# Computed Side-Chain Swaps in a Minibinder Against Type IV Pilin PilA

The target is type IV pilin PilA from Enterobacteriaceae; the sequence shown may be one domain of it.

Target sequence: MGIIAILSAIGIPAYENYLRKAALTDLLQTFVPYRTAIELCALDHGGLTPCDGGSNGIPSPTTTRYLSAMSVAKGVVTLTGQESLNGLGVTLTPTWDNAEGVTGWQRVCTITGNSALQQACEDVFRVK

Starting binder sequence: SDKKEKVLRILRKMEKKAKKKRKKKPDNKIIRKILQIIKILMREVKSPKPDKKLIRKIIKKLIKPLKKYLKKDKDDKVIKKLLKMAEEILKIV

Modelled complex:
């Protein structure tokens, strides 16, 4: 394999990964206000059961350039990607503690047959 | 920014005071709620693009349990100071 082939093999995947991470960052920013609203809802109600999209101070589901659908049900956020994120699902599940409230968020990135997008999603959505 | 750093300094002091209060009254639900709201507020202020409307809403949600606590114990110096600090942040934001 020549030097030109190596440079081409590196440059094109790196650019595509950059575009994916930019789109994923936009998706993460869309999630952020829902995270806060859900955490406050859970504190107000002593649990996540009433914490649905469009109620209890939680915004209604929205769409963006990269987000075709989302839902909030009992504090669980589901995001469906589109365009450069086509085929991606992200599930964000709050961890509830009776003494401390929502203590964290678990993320699951789901896509079939696209390991680069899977890796990019896991890199961007490193929620602690 | 200068405003962001000033707000974070106040919030770090508030968190420290609330943690001490929780240690003294670990089963008090109002104190737990106050500490959790302070933590959420700190995270939103640290955000790359802080949402001023959301930050003001969180501060108002913090003030409510502080006042509720003071209705039961009007001479609590720690909670009085936390309330004054929350009102100071609201003026800055």
């Amino acid at each position: 394999m020549g030097i030109i082939a190596i440079l081409s093999a590196i440059g094109i995947p790196a650019y595509e990964n950059y575009l994916r991470k930019a789109a994923l960052t936009d998706l993460l920013q869309t999630f952020v206000p829902y995270r806060t609203a859900i955490e406050l809802c859970a504190l107000d109600h002593g649990g996540l059961t009433p914490c649905d999209g469009g109620s209890n101070g939680i915004p209604s589901p929205t769409t963006t350039r990269y987000l075709s659908a989302m839902s909030v049900a009992k504090g669980v956020v589901t995001l469906t990607g589109q365009e450069s994120l086509n085929g991606l699902g992200v599930t964000l599940t709050p961890t509830w503690d009776n003494a401390e409230g929502v203590t964290g968020w678990q993320r699951v990135c789901t896509i079939t047959g696209n390991s680069a997008l899977q890796q990019a999603c896991e890199d961007v959505f490193r929620v602690k | 920014s200068d405003k962001k750093e000033k707000v974070l300094r106040i919030l770090r002091k508030m968190e420290k005071k609330a943690k001490k209060k929780r240690k003294k009254k670990p089963d008090n639900k109002i104190i737990r709620k106050i500490l959790q709201i302070i933590k959420i507020l700190m995270r939103e202020v640290k955000s790359p693009k802080p949402d001023k409307k959301l930050i003001r809403k969180i501060i108002k949600k913090l003030i409510k349990p502080l006042k509720k606590y003071l209705k039961k114990d009007k001479d609590d110096k720690v909670i009085k100071k936390l309330l004054k600090m929350a009102e100071e942040i609201l003026k800055i934001v």

All structures and outcomes below are computed, the outcomes from predicted interfaces; none is an experimental measurement.

## 1. M14Q, R32T and R43Q

The first design carries three swaps in the binder. M14, on helix 1, has no steady contact with the target. R32, on helix 2, lies against target A99. R43, also on helix 2, forms a salt bridge with target E39 while resting against target R35, a neighbor of like charge.

Predicted affinity is essentially unchanged from the starting design, which remains the incumbent. Q43 keeps its place beside R35 and hydrogen-bonds to E39, while T32 only grazes A99. Elsewhere, K33 loses its salt bridge with target D44. A neutral, polar Q43 plausibly trades a charge attraction for relief from R35, but the three swaps cannot be separated.

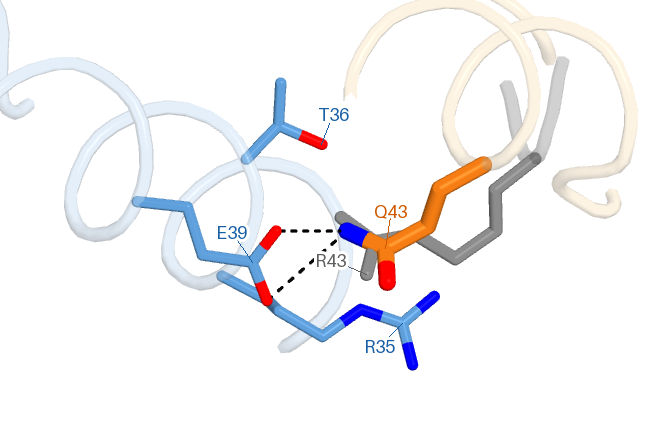
Close-up of R43Q with target residues R35, T36 and E39; the old side chain is gray, the new one orange and the target's residues blue. The close-ups each come from a single predicted structure, whose polar contacts are dashed; a bond that most other predictions lack is treated as absent in the text.

## 2. E44N

This design changes one residue on helix 2. In the incumbent, binder E44 makes only marginal contact with target V32 and T36.

The swap makes a better predicted binder, and E44N is carried forward in the new incumbent. N44 now hydrogen-bonds to T36. On helix 3, L54 also reaches target P33, and the K57 side chain hydrogen-bonds to the backbone of target G57. A likely reason is that the neutral amide suits the polar T36 and makes a contact that the acid did not.

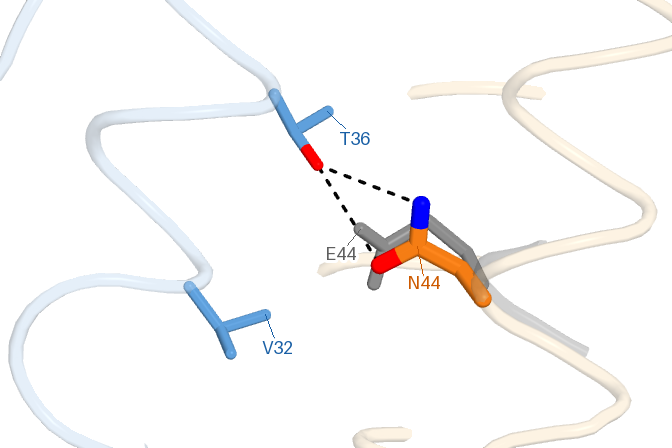
Close-up of E44N with target residues V32 and T36.

## 3. R32H, I40P and K61L

Three binder positions change together. R32 lies against target A99 and I40, in the middle of helix 2, against target E39. K61, on helix 3, covers target L40 and forms a salt bridge with D44.

The design scores far below the incumbent, which stays in place. The model no longer places the binder reliably, so there are no new contacts to interpret. Proline is poorly tolerated inside helices, which makes I40P a plausible contributor, though the trio does not isolate it.

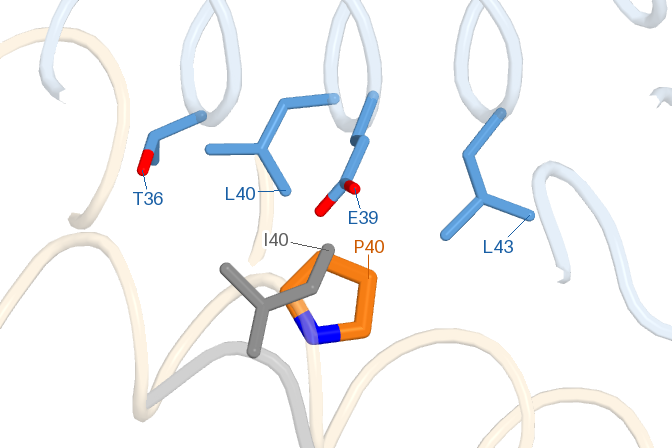
Close-up of I40P with target residues T36, E39, L40 and L43.

## 4. N44D and I58N

Here N44, which hydrogen-bonds to target T36, becomes an acid, and I58, a helix 3 residue resting on the same T36, becomes a polar amide.

Predicted affinity decreases, and the incumbent is kept. D44 has no steady target contact, and N58 touches T36 only lightly. I40 moves against T36, but R32 loses A99 and Q36 loses its packing against target E100. Replacing greasy I58 with a polar side chain probably weakens the helix 3 contact, although the two swaps share the result.

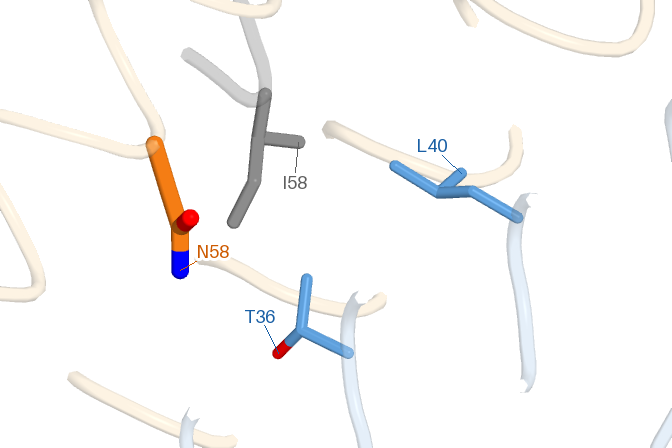
Close-up of I58N with target residues T36 and L40.

## 5. Q36N

Q36 sits on helix 2 and lies against target L43 and E100. Its side chain also hydrogen-bonds to E100, including the backbone. The swap shortens this side chain while keeping its amide.

This is a poorer predicted binder than the incumbent, which does not change. N36 still meets L43 and the E100 backbone, but its packing against E100 and its other hydrogen bond there are gone. K57 also loses the G57 backbone. The shorter reach of asparagine is a reasonable explanation in this context.

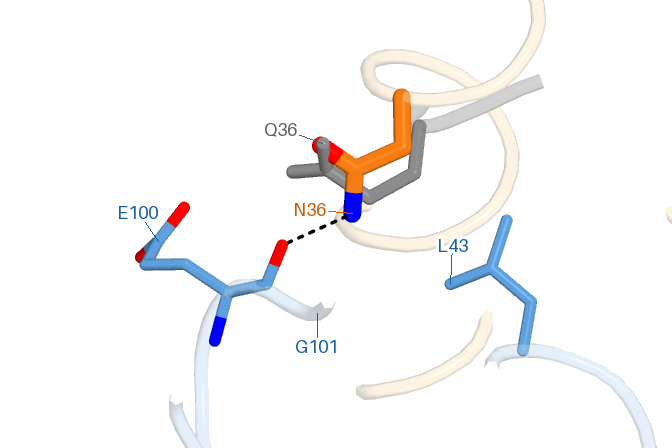
Close-up of Q36N with target residues L43, E100 and G101.

## 6. R43Q and N44D

Two neighboring helix 2 residues change. R43 bridges to target E39 beside R35, and N44 hydrogen-bonds to target T36.

The design scores level with the incumbent, so neither swap is carried forward. Q43 hydrogen-bonds to E39 and stays against R35. D44 keeps T36 and adds a salt bridge with R35, while the backbone of K49 gains a hydrogen bond to target Q29. Against these gains, R32 loses A99 and K57 loses G57. The new charge pairing may offset the losses, but the pair leaves the individual effects unresolved.

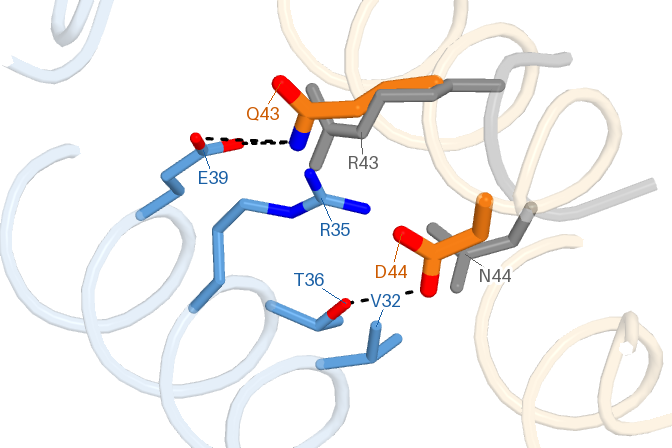
Close-up of R43Q and N44D with target residues V32, R35, T36 and E39.

## 7. Q36N, I40W and L54V

This design returns to Q36N and adds two swaps. I40 lies against target E39, and L54, on helix 3, rests on target P33 and T36.

Predicted affinity is far lower than the incumbent's, and the incumbent stands. With no dependable placement of the binder, the new contacts cannot be read. Tryptophan is much larger than isoleucine and may not fit at position 40, but the other two swaps could also contribute.

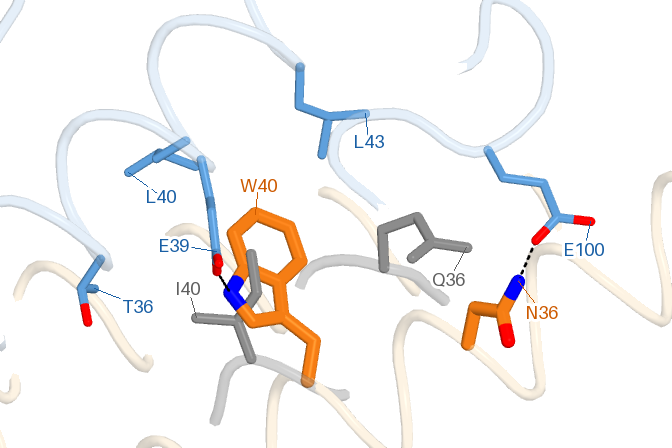
Close-up of I40W and Q36N with target residues T36, E39, L40, L43 and E100.

## 8. K74P

K74 lies in a binder loop and has no steady contact with the target. The swap replaces a flexible, charged side chain with proline.

The two designs are indistinguishable in predicted affinity, and the incumbent is retained. P74 makes no steady target contact either. This fits a position away from the interface, in a loop where proline is often tolerated.

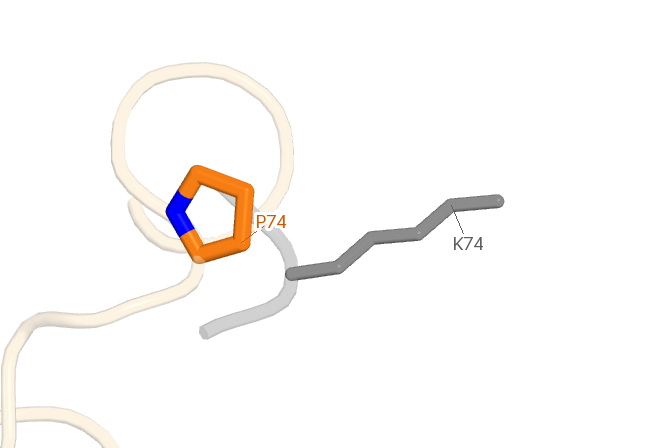
Close-up of K74P, with no target residue close enough to be drawn.

## 9. K33F

K33, on helix 2, forms a salt bridge with target D44. The swap exchanges its positive charge for an aromatic ring.

The new design scores below the incumbent, which remains unchanged. F33 settles against target L43, and N44 gains packing against T36, but the salt bridge is gone. The added nonpolar contact apparently does not repay the lost charge pairing.

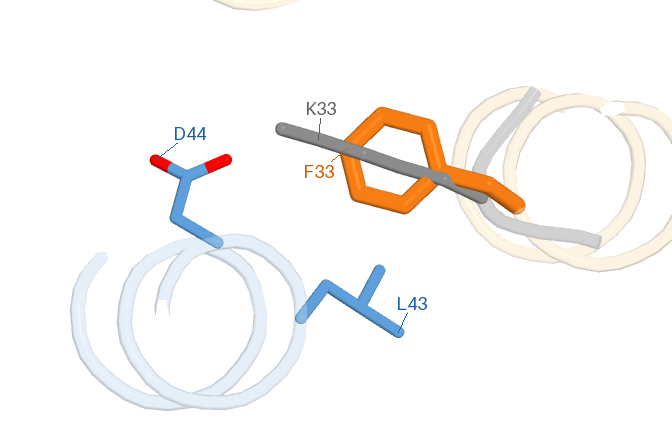
Close-up of K33F with target residues L43 and D44.

## 10. I37T

I37 lies on helix 2 and makes slight contact with target L40 and L43. Threonine is smaller in nonpolar surface and brings a hydroxyl group.

Relative to the incumbent, this is a poorer predicted binder, and the swap is not kept. T37 retains only a light touch on L43. N44 packs against T36, but L54 loses P33 and K57 loses the G57 backbone. Less greasy surface facing the two leucines is a likely part of the cause.

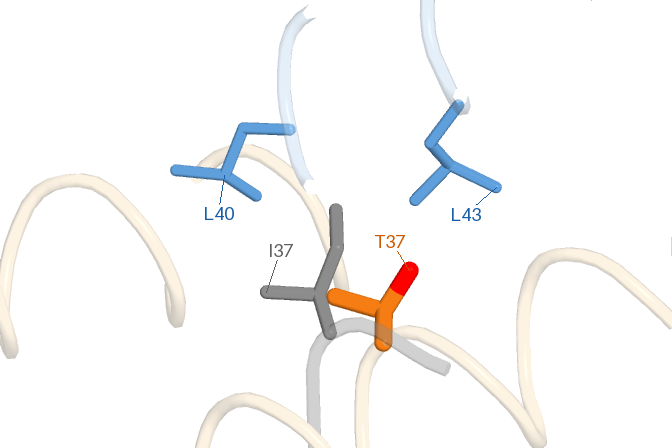
Close-up of I37T with target residues L40 and L43.

## 11. Q36L, I40R and K57G

Three contacting residues change at once. Q36 meets target L43 and E100, I40 lies against target E39, and the K57 side chain hydrogen-bonds to the backbone of target G57.

Predicted affinity drops far below that of the incumbent, which is kept. The binder's position is not predicted with confidence, so the replacements have no contacts to report. Q36L and K57G both remove side chains capable of these hydrogen bonds, a plausible source of harm, but the share due to each swap is unknown.

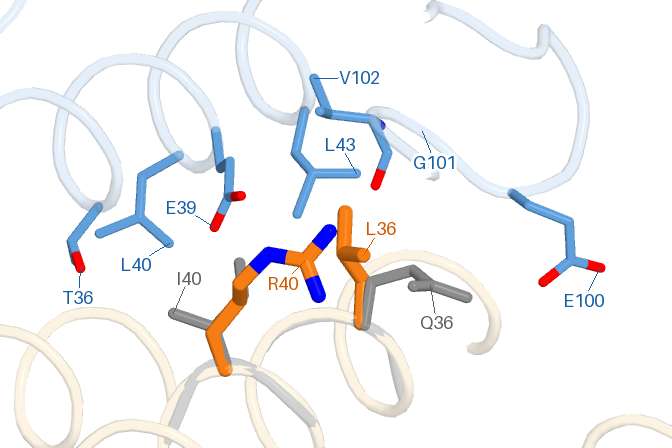
Close-up of Q36L and I40R, with the variant laid onto the earlier design's pose and target residues T36, E39, L40, L43, E100, G101 and V102.

## 12. L54I

L54, on helix 3, rests on target P33 and T36. The swap keeps the side chain nonpolar and the same size, changing only its branching.

Predicted affinity holds steady, and the incumbent keeps L54. I54 stays against P33 but gives up T36. The similar size and greasiness of the two residues probably explain why the change is tolerated.

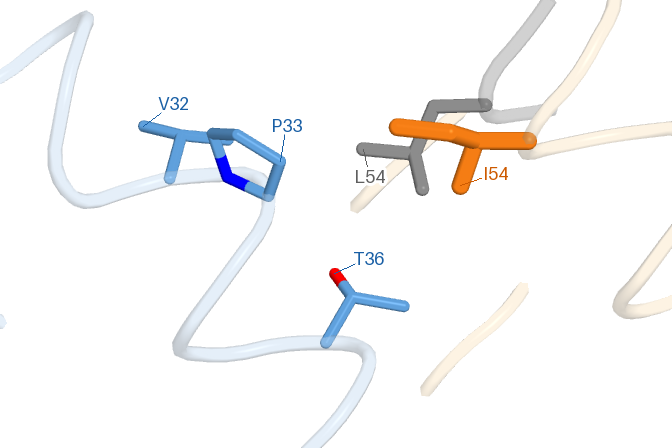
Close-up of L54I with target residues V32, P33 and T36.

## 13. R43H

R43 once more faces target E39, its salt-bridge partner, and R35, its like-charged neighbor. Histidine is shorter and is often neutral.

The swap lowers predicted affinity, leaving the incumbent in place. H43 loses E39 entirely and only brushes R35. I37 gains packing on L43, while K57 loses G57. The missing polar link to E39 is the likely cost; glutamine, in both earlier combinations, retained that link.

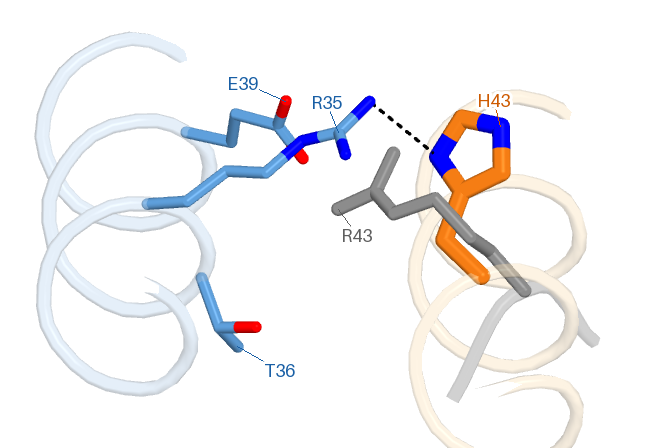
Close-up of R43H with target residues R35, T36 and E39.

## 14. I40L

I40 lies against target E39 near the middle of the helix 2 interface. Leucine has the same number of atoms but branches at a different point.

Even so, the design scores far below the incumbent, and I40 is retained. L40 of the binder meets both E39 and L40 of the target. N44 and I58 also gain packing, whereas L54 loses P33 and K57 loses G57. The local contacts do not explain so large a fall; a sensitivity to side-chain shape is one possibility.

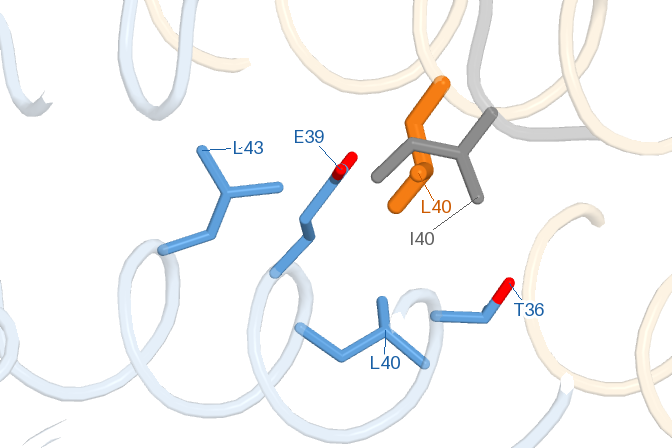
Close-up of I40L with target residues T36, E39, L40 and L43.

## 15. Q36E

Q36 touches target L43 and E100 and hydrogen-bonds to E100. Glutamate is nearly the same size but carries a negative charge.

This design is a poorer predicted binder, and the incumbent goes forward unchanged. E36 still lies against L43 and E100, but its hydrogen bonds are lost and two negative charges now sit close together. Repulsion between them is the probable reason.

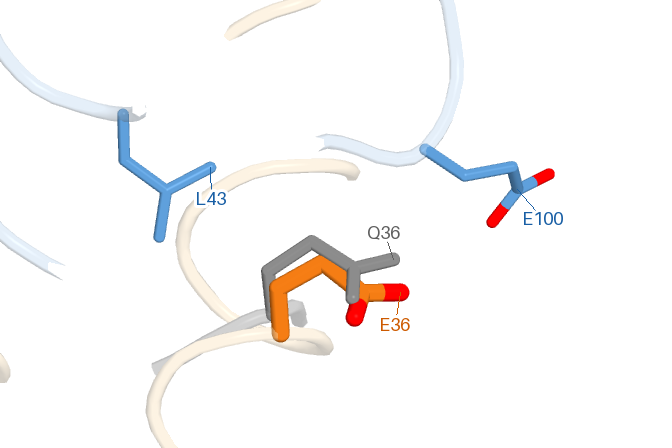
Close-up of Q36E with target residues L43 and E100.

## 16. I40A

The swap cuts I40, which lies against target E39, down to a single methyl group.

Predicted affinity is far lower than for the incumbent, which again stays. The model gives no trustworthy placement for the binder, so A40 has no contacts to describe. Loss of nonpolar bulk at the center of helix 2 is a likely contributor.

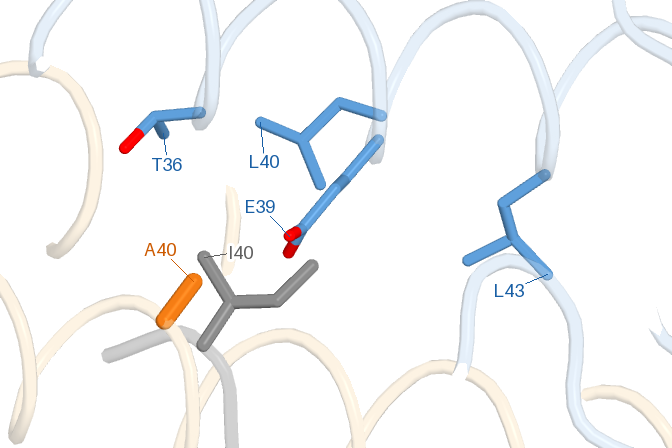
Close-up of I40A with target residues T36, E39, L40 and L43.

## 17. R22K and I40V

R22, on helix 1, forms a salt bridge with target E100. It changes to another positive residue, while I40, against target E39, becomes the slightly smaller valine.

The pair scores below the incumbent, so both original residues remain. K22 preserves the salt bridge. V40 makes only faint contact with T36, E39 and L40 of the target. The lost bulk at position 40 may matter more than the conserved charge at 22, but the swaps were not separated.

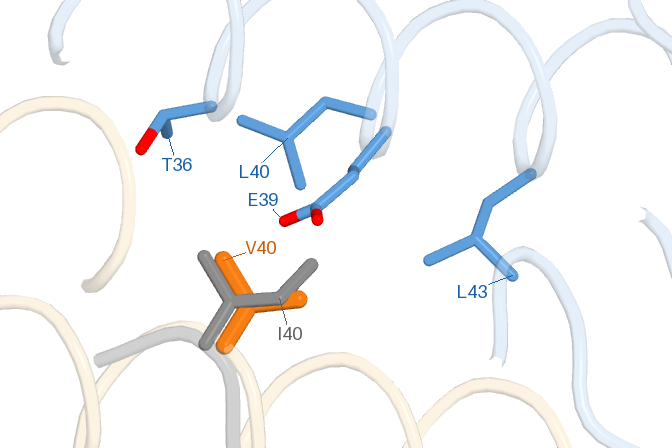
Close-up of I40V with target residues T36, E39, L40 and L43.

## 18. K61F and V78A

K61, on helix 3, covers target L40 and forms a salt bridge with D44. V78, on helix 4, has no steady target contact.

Predicted affinity increases, and both swaps enter the new incumbent. F61 gives up the salt bridge but lies against both L40 and D44; A78 remains clear of the target. The broad aromatic ring may suit the nonpolar L40, although V78A could also contribute.

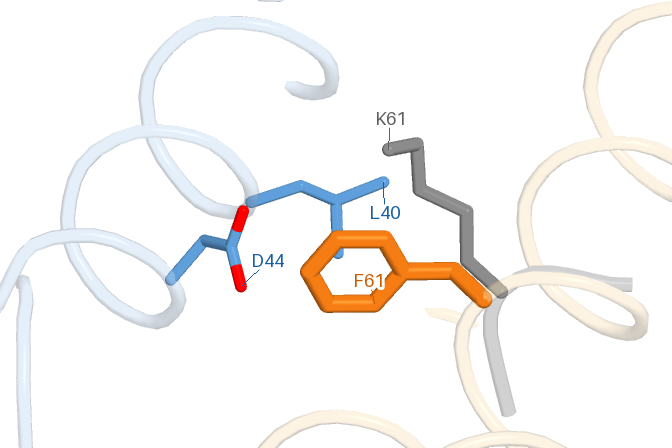
Close-up of K61F with target residues L40 and D44.

## 19. Q36N, I37T and I59V

Two helix 2 swaps return in the presence of F61. Q36 touches target L43 and E100 and hydrogen-bonds to E100, while I37 rests on target L40. I59, on helix 3, has no steady target contact and changes to valine.

The combination is a better predicted binder than the incumbent and replaces it. N36 keeps L43 and E100 and hydrogen-bonds to the backbone of A99. T37 touches the leucines lightly. K39 gains a salt bridge with E100, and F61 now reaches L43, though L54 loses P33. These added contacts may compensate for the smaller side chains, but no single swap can be credited.

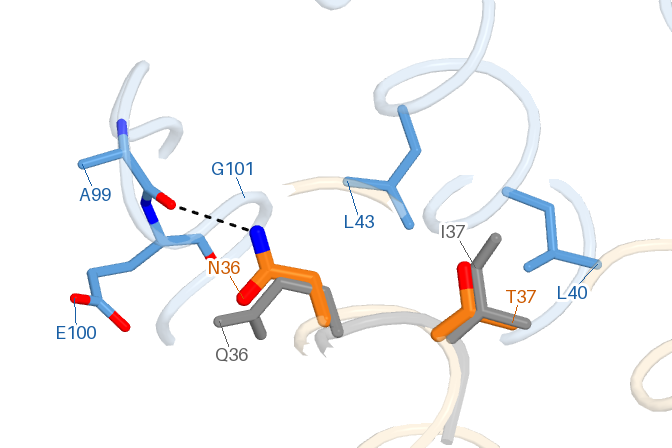
Close-up of Q36N and I37T with target residues L40, L43, A99, E100 and G101.

## Final design and what the target favors

Design 19 is the overall best, with a confidently predicted interface and a predicted affinity far above the starting design's. It carries E44N, K61F, V78A, Q36N, I37T and I59V.

Final binder sequence: SDKKEKVLRILRKMEKKAKKKRKKKPDNKIIRKILNTIKILMRNVKSPKPDKKLIRKIVKFLIKPLKKYLKKDKDDKAIKKLLKMAEEILKIV

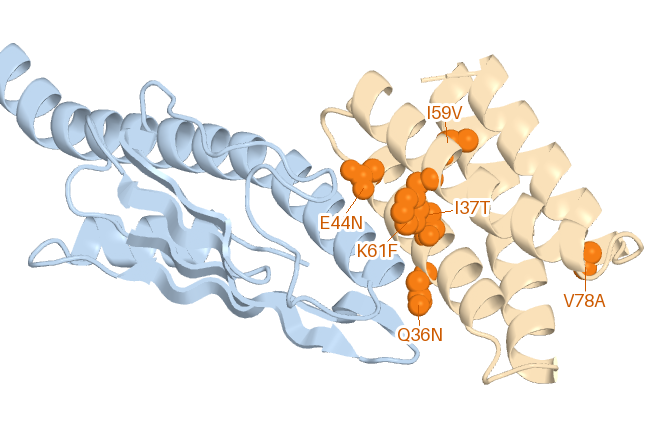
The whole final complex, with the target pale blue, the binder pale orange and the side chains that differ from the start shown as orange spheres.

The predictions favor a binder that lays helices 2 and 3 over the target helix containing P33, T36, L40 and L43, with polar contacts around it. Position 40 is the most sensitive: keep isoleucine. Leucine and alanine alone are far worse, and every combination that changes this residue also loses predicted affinity. On helix 3, nonpolar side chains suit positions 54 and 58; isoleucine can replace L54, while the evidence against a polar residue at 58 comes from a pair. Phenylalanine at 61 looks favorable beside L40 and L43, with the doubt left by V78A.

Charge needs matching. Lysine at 33 should stay to pair with D44, and a positive residue at 22 can pair with E100. Position 43 needs a side chain that reaches E39: arginine does, glutamine appears tolerated in combinations, and histidine falls short. Asparagine at 44 suits T36 better than glutamate does.

Position 36 calls for a neutral amide, and an acid facing E100 should be avoided. The choice of amide depends on context: glutamine is favored over asparagine in the earlier background, yet asparagine belongs to the best combination. I37T likewise does poorly alone but appears in that combination, so neither swap should be treated as a general improvement.